Biochemist: The target is a PadR N-terminal domain-containing transcription regulator from Bacillota, and the starting design is a 76-residue minibinder.

Target sequence: MDEKLRKTYLPMTETAFYILLSLIEPRHGYAIIENVAGMTKNRIKLGPGTIYGSLSKMSKDGLIQIIQEESNRKIYQITETGKEILHLEKTRIEELYRNTRGI

Starting binder sequence: PTEEELKEFKEFILKFSQNPKLSESFRKVVKSLIDKTLEESLTYFDEEDAKFPKGNEDEIEFLDFFYYFVMENLNQ

The two are predicted to dock like this:
């Protein structure tokens, strides 16, 4: 994995994390808003500018890709590189969790 | 964007501004984008979009197209 990519995405912002996690399954951009809200019980409600800005950046950086166009909508999905980043972030979160024991 | 891409974007906006499946208020907002730059369109539409309920699939189709195009062309 590219070291620049690690520096850019680790640690992930909470927004970037949930967007990337939502794209383990293929989704068009607006469906991500609903999926993130559902996973977080409405704690995180993303605006479309935030979503599409993140999609543009993550696609440019190779974490996600457009796999299909349906009418005027793009279908996005996580790439193998994106999965690698997601797994690295998961490991970081697990370390944080373990180190909070006793508080 | 290329001149051809911008032309296609404006044609799409015009087409959607006339789509009867959209609410009248949404169509008016979409139509107002015709005379705006991409940056002006993003600023204006972000404010207006927040006012619309998100149950109309044709309006969501426009949202996906609009934000994809604008964000791809402002982030270059």
């Amino acid at each position: 994995m590219d070291e620049k990519l690690r520096k850019t995405y680790l640690p992930m912002t909470e927004t970037a994390f949930y967007i990337l996690l939502s794209l383990i399954e293929p989704r068009h951009g607006y469906a991500i808003i609903e999926n993130v809200a559902g996973m977080t019980k409405n704690r995180i409600k993303l605006g479309p500018g935030t979503i599409y800005g993140s999609l543009s950046k993550m696609s440019k950086d190779g974490l996600i890709q457009i796999i299909q166009e349906e009418s005027n909508r793009k279908i996005y999905q996580i790439t193998e590189t994106g999965k690698e980043i997601l797994h690295l972030e998961k490991t970081r979160i697990e370390e944080l969790y373990r180190n909070t024991r006793g508080i | 964007p290329t001149e051809e891409e911008l032309k296609e974007f404006k044609e799409f906006i015009l087409k959607f501004s006339q789509n009867p499946k959209l609410s009248e208020s949404f169509r008016k907002v979409v139509k107002s984008l015709i005379d705006k730059t991409l940056e002006e369109s993003l600023t204006y539409f972000d404010e207006e979009d927040a006012k619309f309920p998100k149950g109309n699939e044709d309006e969501i189709e426009f949202l996906d197209f609009f934000y994809y195009f604008v964000m791809e062309n402002l982030n270059q």

How does the binder sit?

Structural biologist: All structures and binding outcomes here are computational predictions, with no measurements behind them. The binder leans mainly on its helix 4. There, I60 and L63 rest against target Y30, while E57, E61, D64 and F65 face the target loop carrying N72 and R73. Farther along, binder Y67, Y68 and M71 gather around target Y52, and binder E72 reaches target S56. Outside that helix, binder F12 touches target N72, and binder K54 touches target Y30.

Biochemist: Trial 1 makes the mutation E61K. Binder E61 hydrogen-bonds to target N72 and lies against both N72 and R73. What does reversing its charge do?

Structural biologist: It is expected to reduce affinity greatly, so the starting design remains the running best. The variant cannot be placed reliably on the target. A likely reason is that lysine brings a positive charge close to target R73.

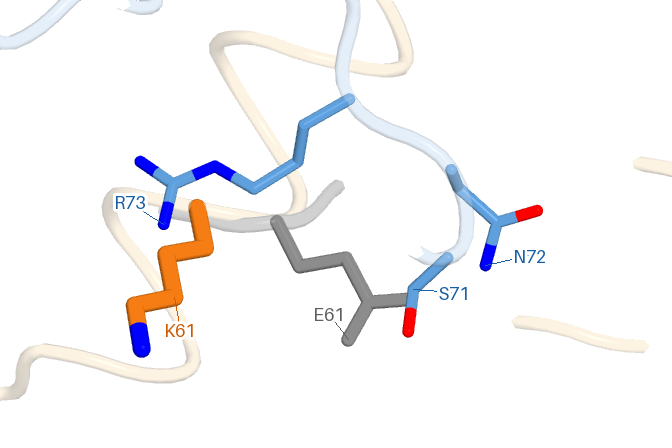
E61K, overlaid on the earlier design's pose, with the old side chain in gray, the new one in orange and target S71, N72 and R73 in blue. These views use one predicted model apiece and draw its polar contacts as dashes; the text counts only contacts that most of the models share.

Biochemist: Trial 2 is E72S, changing the binder glutamate that hydrogen-bonds to S56 in a target helix.

Structural biologist: That mutation is expected to reduce affinity and is set aside. The bound arrangement becomes uncertain. Serine can form hydrogen bonds too, but it may be too short to span the gap to target S56.

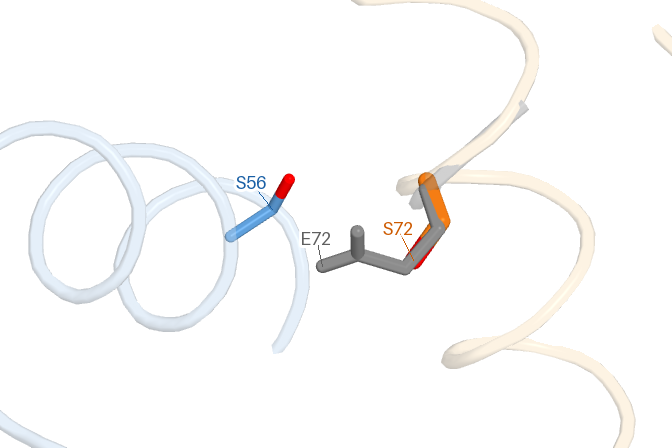
E72S in the binder, shown with target S56.

Biochemist: Binder L63 rests against target Y30. How does L63Y fare in trial 3?

Structural biologist: Reduced affinity is expected, so the running best is unchanged. No dependable placement emerges. Although two aromatic rings can stack well, the space beside target Y30 may suit a more compact hydrocarbon side chain.

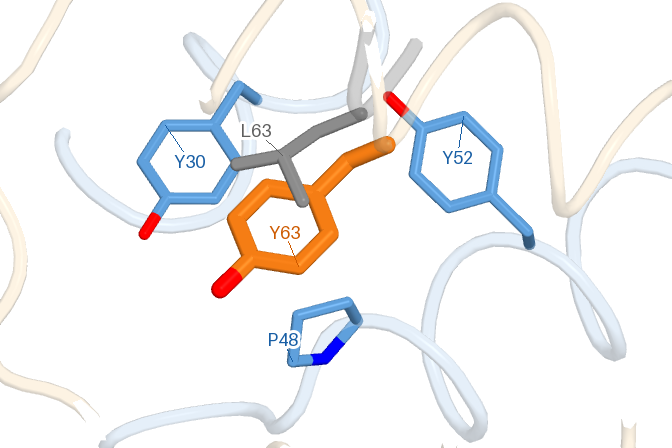
L63Y alongside target Y30, P48 and Y52.

Biochemist: Trial 4 is D64Y. Binder D64 hydrogen-bonds to the target's Y30 backbone and to Y52, forms a salt bridge with its R73, and nestles against those last two residues.

Structural biologist: Tyrosine is expected to reduce affinity sharply, and it is dropped. Its contacts cannot be trusted, but a large neutral ring probably cannot fit where a small carboxylate links three target residues.

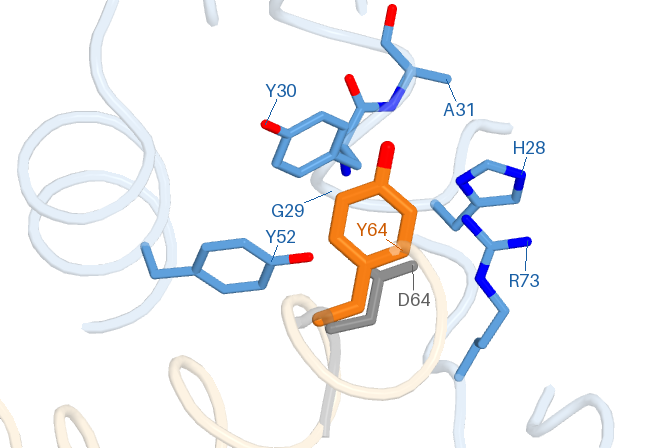
D64Y, overlaid on the earlier design's pose, with target H28, G29, Y30, A31, Y52 and R73.

Biochemist: What about I60Q in trial 5? Binder I60 also leans on target Y30.

Structural biologist: A large reduction in affinity is expected, and isoleucine stays. The prediction settles on no clear binding mode. Presumably a flexible, polar glutamine covers the target's aromatic ring less well than a branched hydrocarbon does.

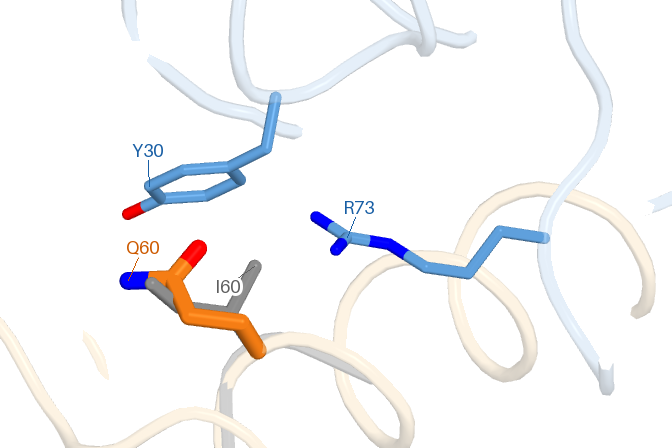
I60Q, overlaid on the earlier design's pose, with target Y30 and R73.

Biochemist: Trial 6, E61D, shortens the binder acid that hydrogen-bonds to target N72 and touches target R73.

Structural biologist: Affinity is expected to stay about the same, and the running best keeps glutamate. Aspartate still touches target N72 but trades the hydrogen bond for a salt bridge to target R73. Meanwhile, binder D64 loses its own bridge to that arginine and shifts a hydrogen bond from the target backbone at Y30 to K74. Binder Y68 also parts from target Y52. The gains and losses may roughly cancel.

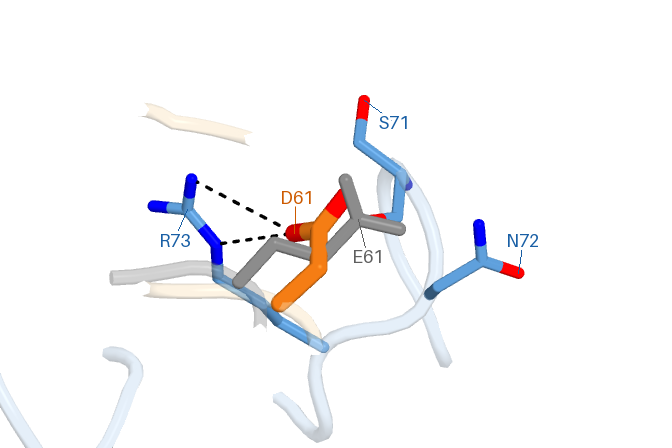
E61D beside target S71, N72 and R73.

Biochemist: Trial 7 is I60Y, putting a ring where the binder's isoleucine meets target Y30.

Structural biologist: This is expected to reduce affinity, and it is not kept. The modelled complex is too uncertain to interpret. Tyrosine offers more nonpolar surface than glutamine, which might explain its milder penalty, but it probably fits less neatly than isoleucine.

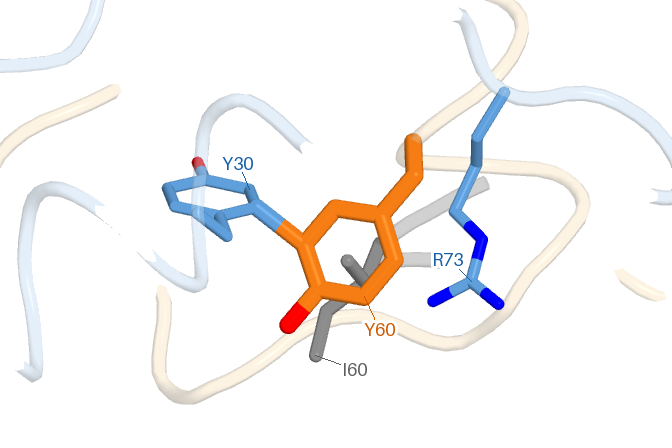
I60Y with target Y30 and R73.

Biochemist: And E61F in trial 8, replacing the binder glutamate that lies against target N72 and R73?

Structural biologist: Phenylalanine is expected to reduce affinity by a wide margin, so it is discarded. No convincing pose is found. Its side chain can neither hydrogen-bond to the target's asparagine nor balance the arginine's charge, which suggests, as lysine does, that an acid matters here.

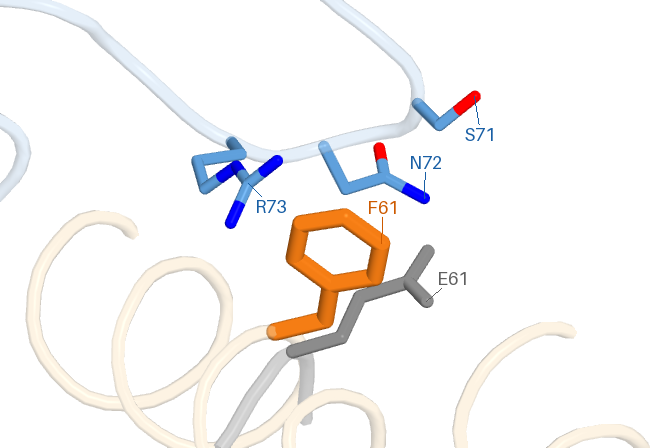
E61F near target S71, N72 and R73.

Biochemist: Trial 9 swaps one hydrophobic residue for another with M71L. Binder M71 sits against target Y52.

Structural biologist: The swap is expected to reduce affinity severely, and methionine is retained. Where the variant sits is unclear. Methionine is slender and flexible, whereas leucine is shorter and forked, so it may fit poorly against this target helix.

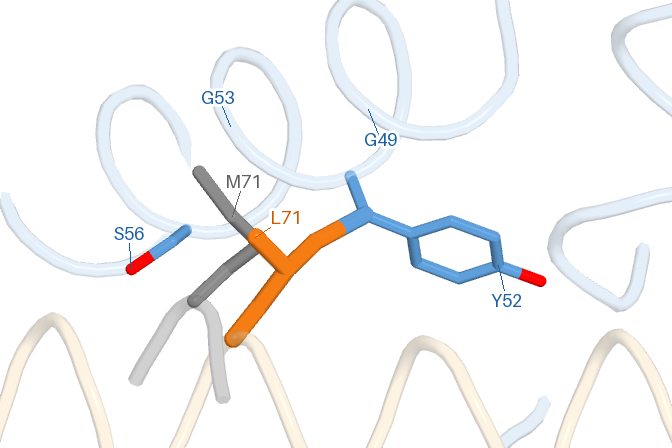
M71L with target G49, Y52, G53 and S56.

Biochemist: Binder Y67 covers target P48, G49 and Y52. What follows when trial 10 removes its hydroxyl with Y67F?

Structural biologist: Expected affinity is reduced, so tyrosine stays. The variant has no reliable placement, and the starting contacts do not explain the loss, since they show no hydrogen bond from that hydroxyl.

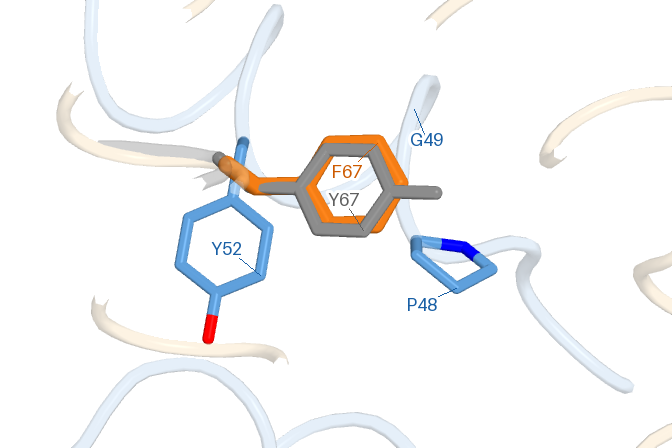
Y67F next to target P48, G49 and Y52.

Biochemist: Trial 11 is D64Q, at the binder aspartate that links target Y30, Y52 and R73.

Structural biologist: It is expected to reduce affinity greatly and goes no further. No new contacts can be assigned with confidence. Glutamine is longer and uncharged, so it would forfeit the salt bridge and probably misalign the hydrogen bonds.

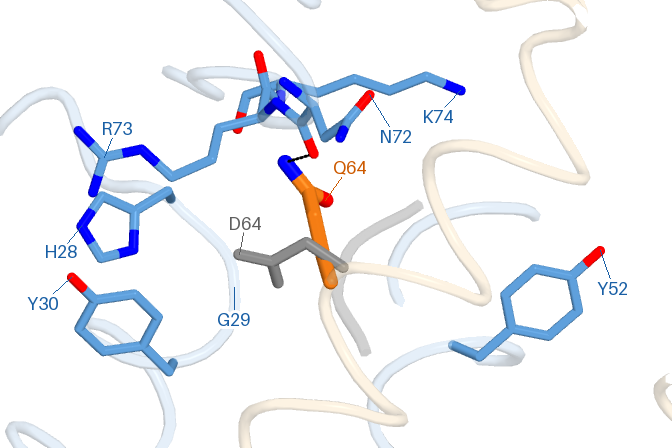
D64Q among target H28, G29, Y30, Y52, N72, R73 and K74.

Biochemist: Trial 12 makes Y68N. Binder Y68 touches target Y52 as well as I66 and K74 in the target's strands.

Structural biologist: Asparagine is expected to reduce affinity, leaving the starting design as the running best. The binding geometry is unresolved, but a small amide likely cannot fill the space between the target's helix and strands as a broad ring does.

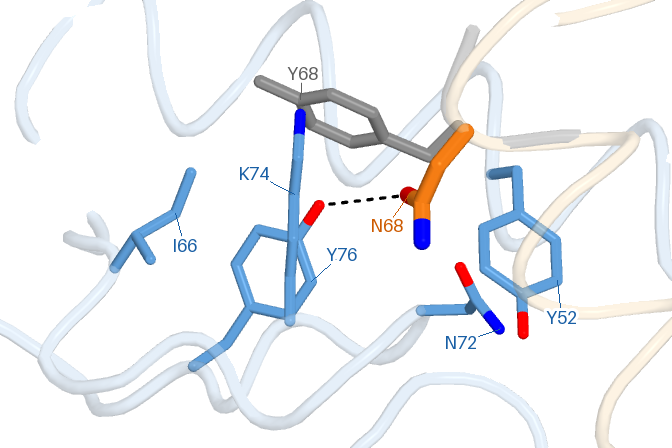
Y68N with target Y52, I66, N72, K74 and Y76.

Biochemist: Trial 13 is F12K, in binder helix 1, where phenylalanine rests on target N72.

Structural biologist: This mutation is expected to enhance affinity, and the variant becomes the running best. Binder K12 hydrogen-bonds to target N72, and binder F16 now settles against that same residue. The target's amide probably benefits from having a polar partner while keeping an aromatic neighbor.

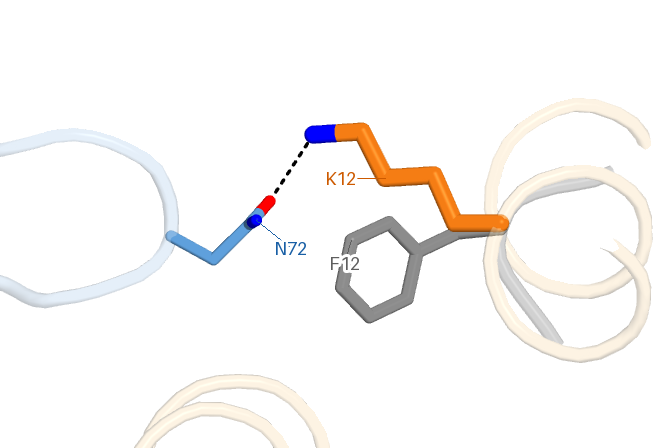
F12K beside target N72.

Biochemist: With K12 in place, trial 14 adds L63I, changing the binder leucine that touches target Y30.

Structural biologist: Enhanced affinity is expected, so L63I joins F12K in the running best. Isoleucine keeps the contact with target Y30 and also reaches target P48, while binder D64 now lies against target Y30 too. Leucine and isoleucine are the same size, so the benefit seems to come from where the side chain branches.

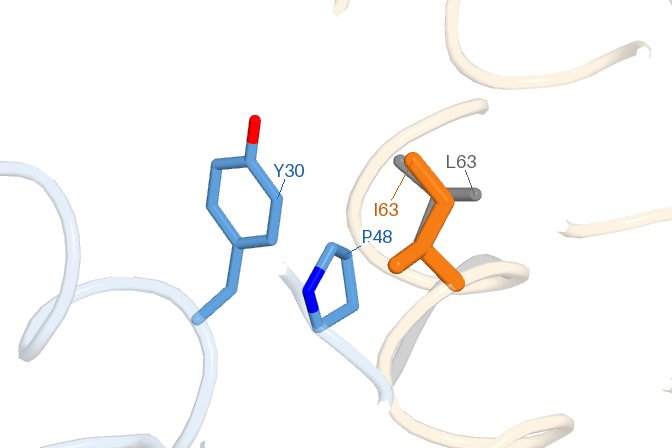
L63I with target Y30 and P48.

Biochemist: Trial 15 applies I60Y to this double mutant, in which binder I60 still meets target Y30.

Structural biologist: Here it is expected to reduce affinity sharply, and isoleucine again stays. There is no trustworthy pose. Losses in both backgrounds suggest that tyrosine's bulk or shape is a poor match for this spot.

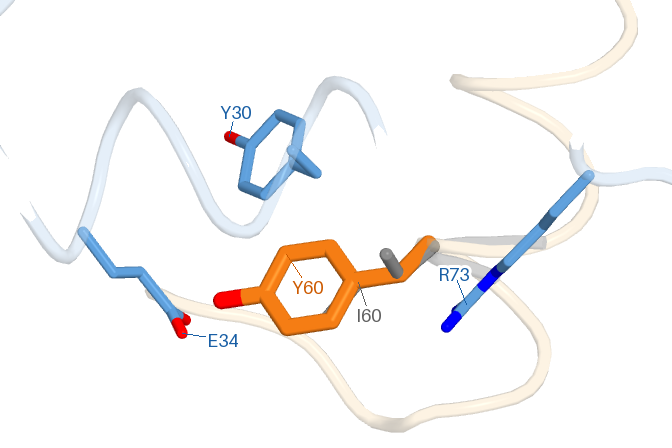
I60Y alongside target Y30, E34 and R73.

Biochemist: Trial 16 is D64N. Binder D64 now touches target Y30, Y52 and R73, with both hydrogen bonds and the salt bridge in place. What does the amide do?

Structural biologist: It is expected to reduce affinity greatly, so aspartate remains. The variant's position on the target is uncertain. Because asparagine is nearly the same size, this points to the carboxylate itself, which can pair with target R73 and accept hydrogen bonds on both oxygens.

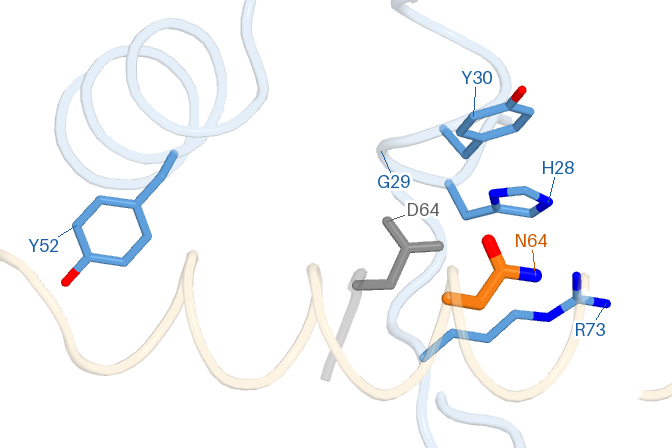
D64N among target H28, G29, Y30, Y52 and R73.

Biochemist: Trial 17 makes D49Q in binder helix 3, where the aspartate only grazes target P48.

Structural biologist: Glutamine is expected to enhance affinity and is carried into the running best. It rests more fully on target P48. Elsewhere, binder loop residue K54 leaves target Y30 for a salt bridge with target E34, and the backbones of binder F65 and target N72 form a hydrogen bond. A longer, neutral side chain may suit the nonpolar proline, though those other shifts could contribute.

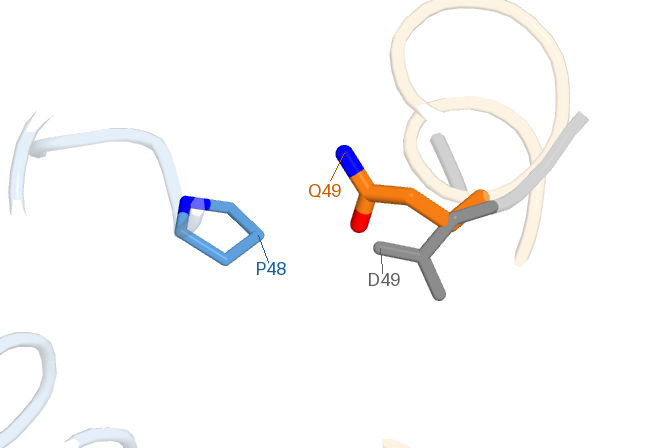
D49Q next to target P48.

Biochemist: Trial 18 is Y67R, at the binder ring lying across target P48, G49 and Y52.

Structural biologist: A steep reduction in affinity is expected, and the mutation is left out. No binding mode is well supported. Glycine leaves a shallow patch on the target helix, which probably suits an aromatic ring better than a long, charged chain.

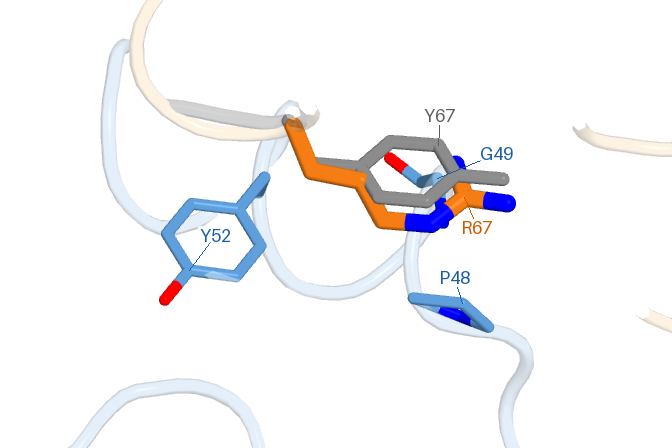
Y67R, overlaid on the earlier design's pose, with target P48, G49 and Y52.

Biochemist: Trial 19 makes E61D in the running best carrying K12, Q49 and I63. Binder E61 still hydrogen-bonds to target N72 and touches both N72 and R73.

Structural biologist: In this background it is expected to reduce affinity greatly, so glutamate stays. Aspartate keeps the contact and hydrogen bond with target N72 and forms a salt bridge with target R73. That arginine also gains a hydrogen bond from the backbone of binder E57 and a contact with binder I60. However, binder F65 loses both its backbone hydrogen bond and its packing with target N72, and binder D64 no longer presses on target Y30. The shorter acid may pull the target loop out of a favorable arrangement, so a mutation tolerated in one design can be costly in another.

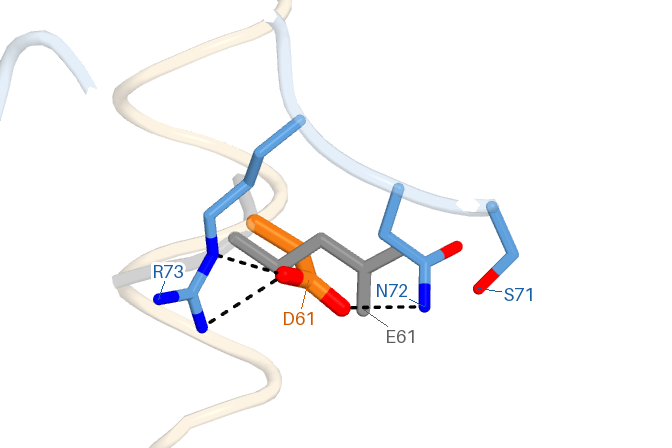
E61D with target S71, N72 and R73.

Biochemist: Which design is the best overall?

Structural biologist: The one from trial 17, combining F12K, D49Q and L63I. Together, these mutations are expected to enhance affinity greatly over the start, and the interface is predicted with confidence.

Final binder sequence: PTEEELKEFKEKILKFSQNPKLSESFRKVVKSLIDKTLEESLTYFDEEQAKFPKGNEDEIEFIDFFYYFVMENLNQ

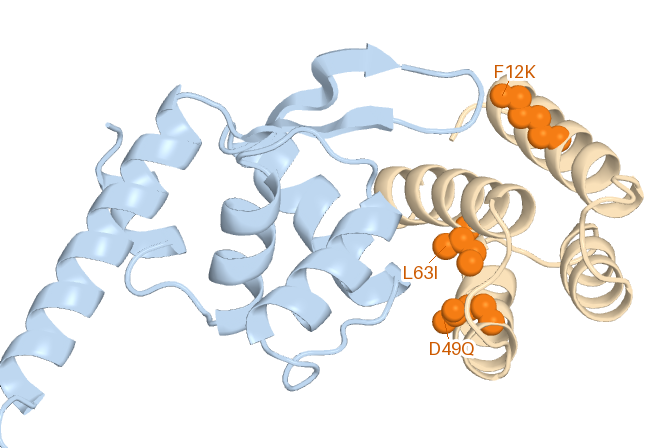
The whole final complex, with the target in pale blue, the binder in pale orange and the side chains changed by F12K, D49Q and L63I as orange spheres.

Biochemist: So what does this target want from a binder?

Structural biologist: The predictions favor a helix that combines precisely placed acids with closely fitted nonpolar side chains. Binder position 64 calls for aspartate, linking the target's Y30 backbone, Y52 and R73. Glutamate is the safer acid at binder position 61, facing target N72 and R73, and it is preferred over serine at binder position 72, facing target S56.

Around target Y30, the favored residue is isoleucine at binder positions 60 and 63. Around target Y52, the predictions prefer tyrosines at binder positions 67 and 68 and methionine at 71, which in the final design also covers target G49 and G53. At the edges, they favor lysine at binder position 12 as a hydrogen-bond partner for target N72, and glutamine at binder position 49 against target P48.

On the binder, they argue against losing the negative charge at 61 or 64, putting tyrosine at 60 or 63, placing a polar amide at 60 or 68, and introducing arginine at 67. Even conservative mutations such as D64N, Y67F and M71L are expected to reduce affinity, so chemical resemblance alone is a poor guide at this interface.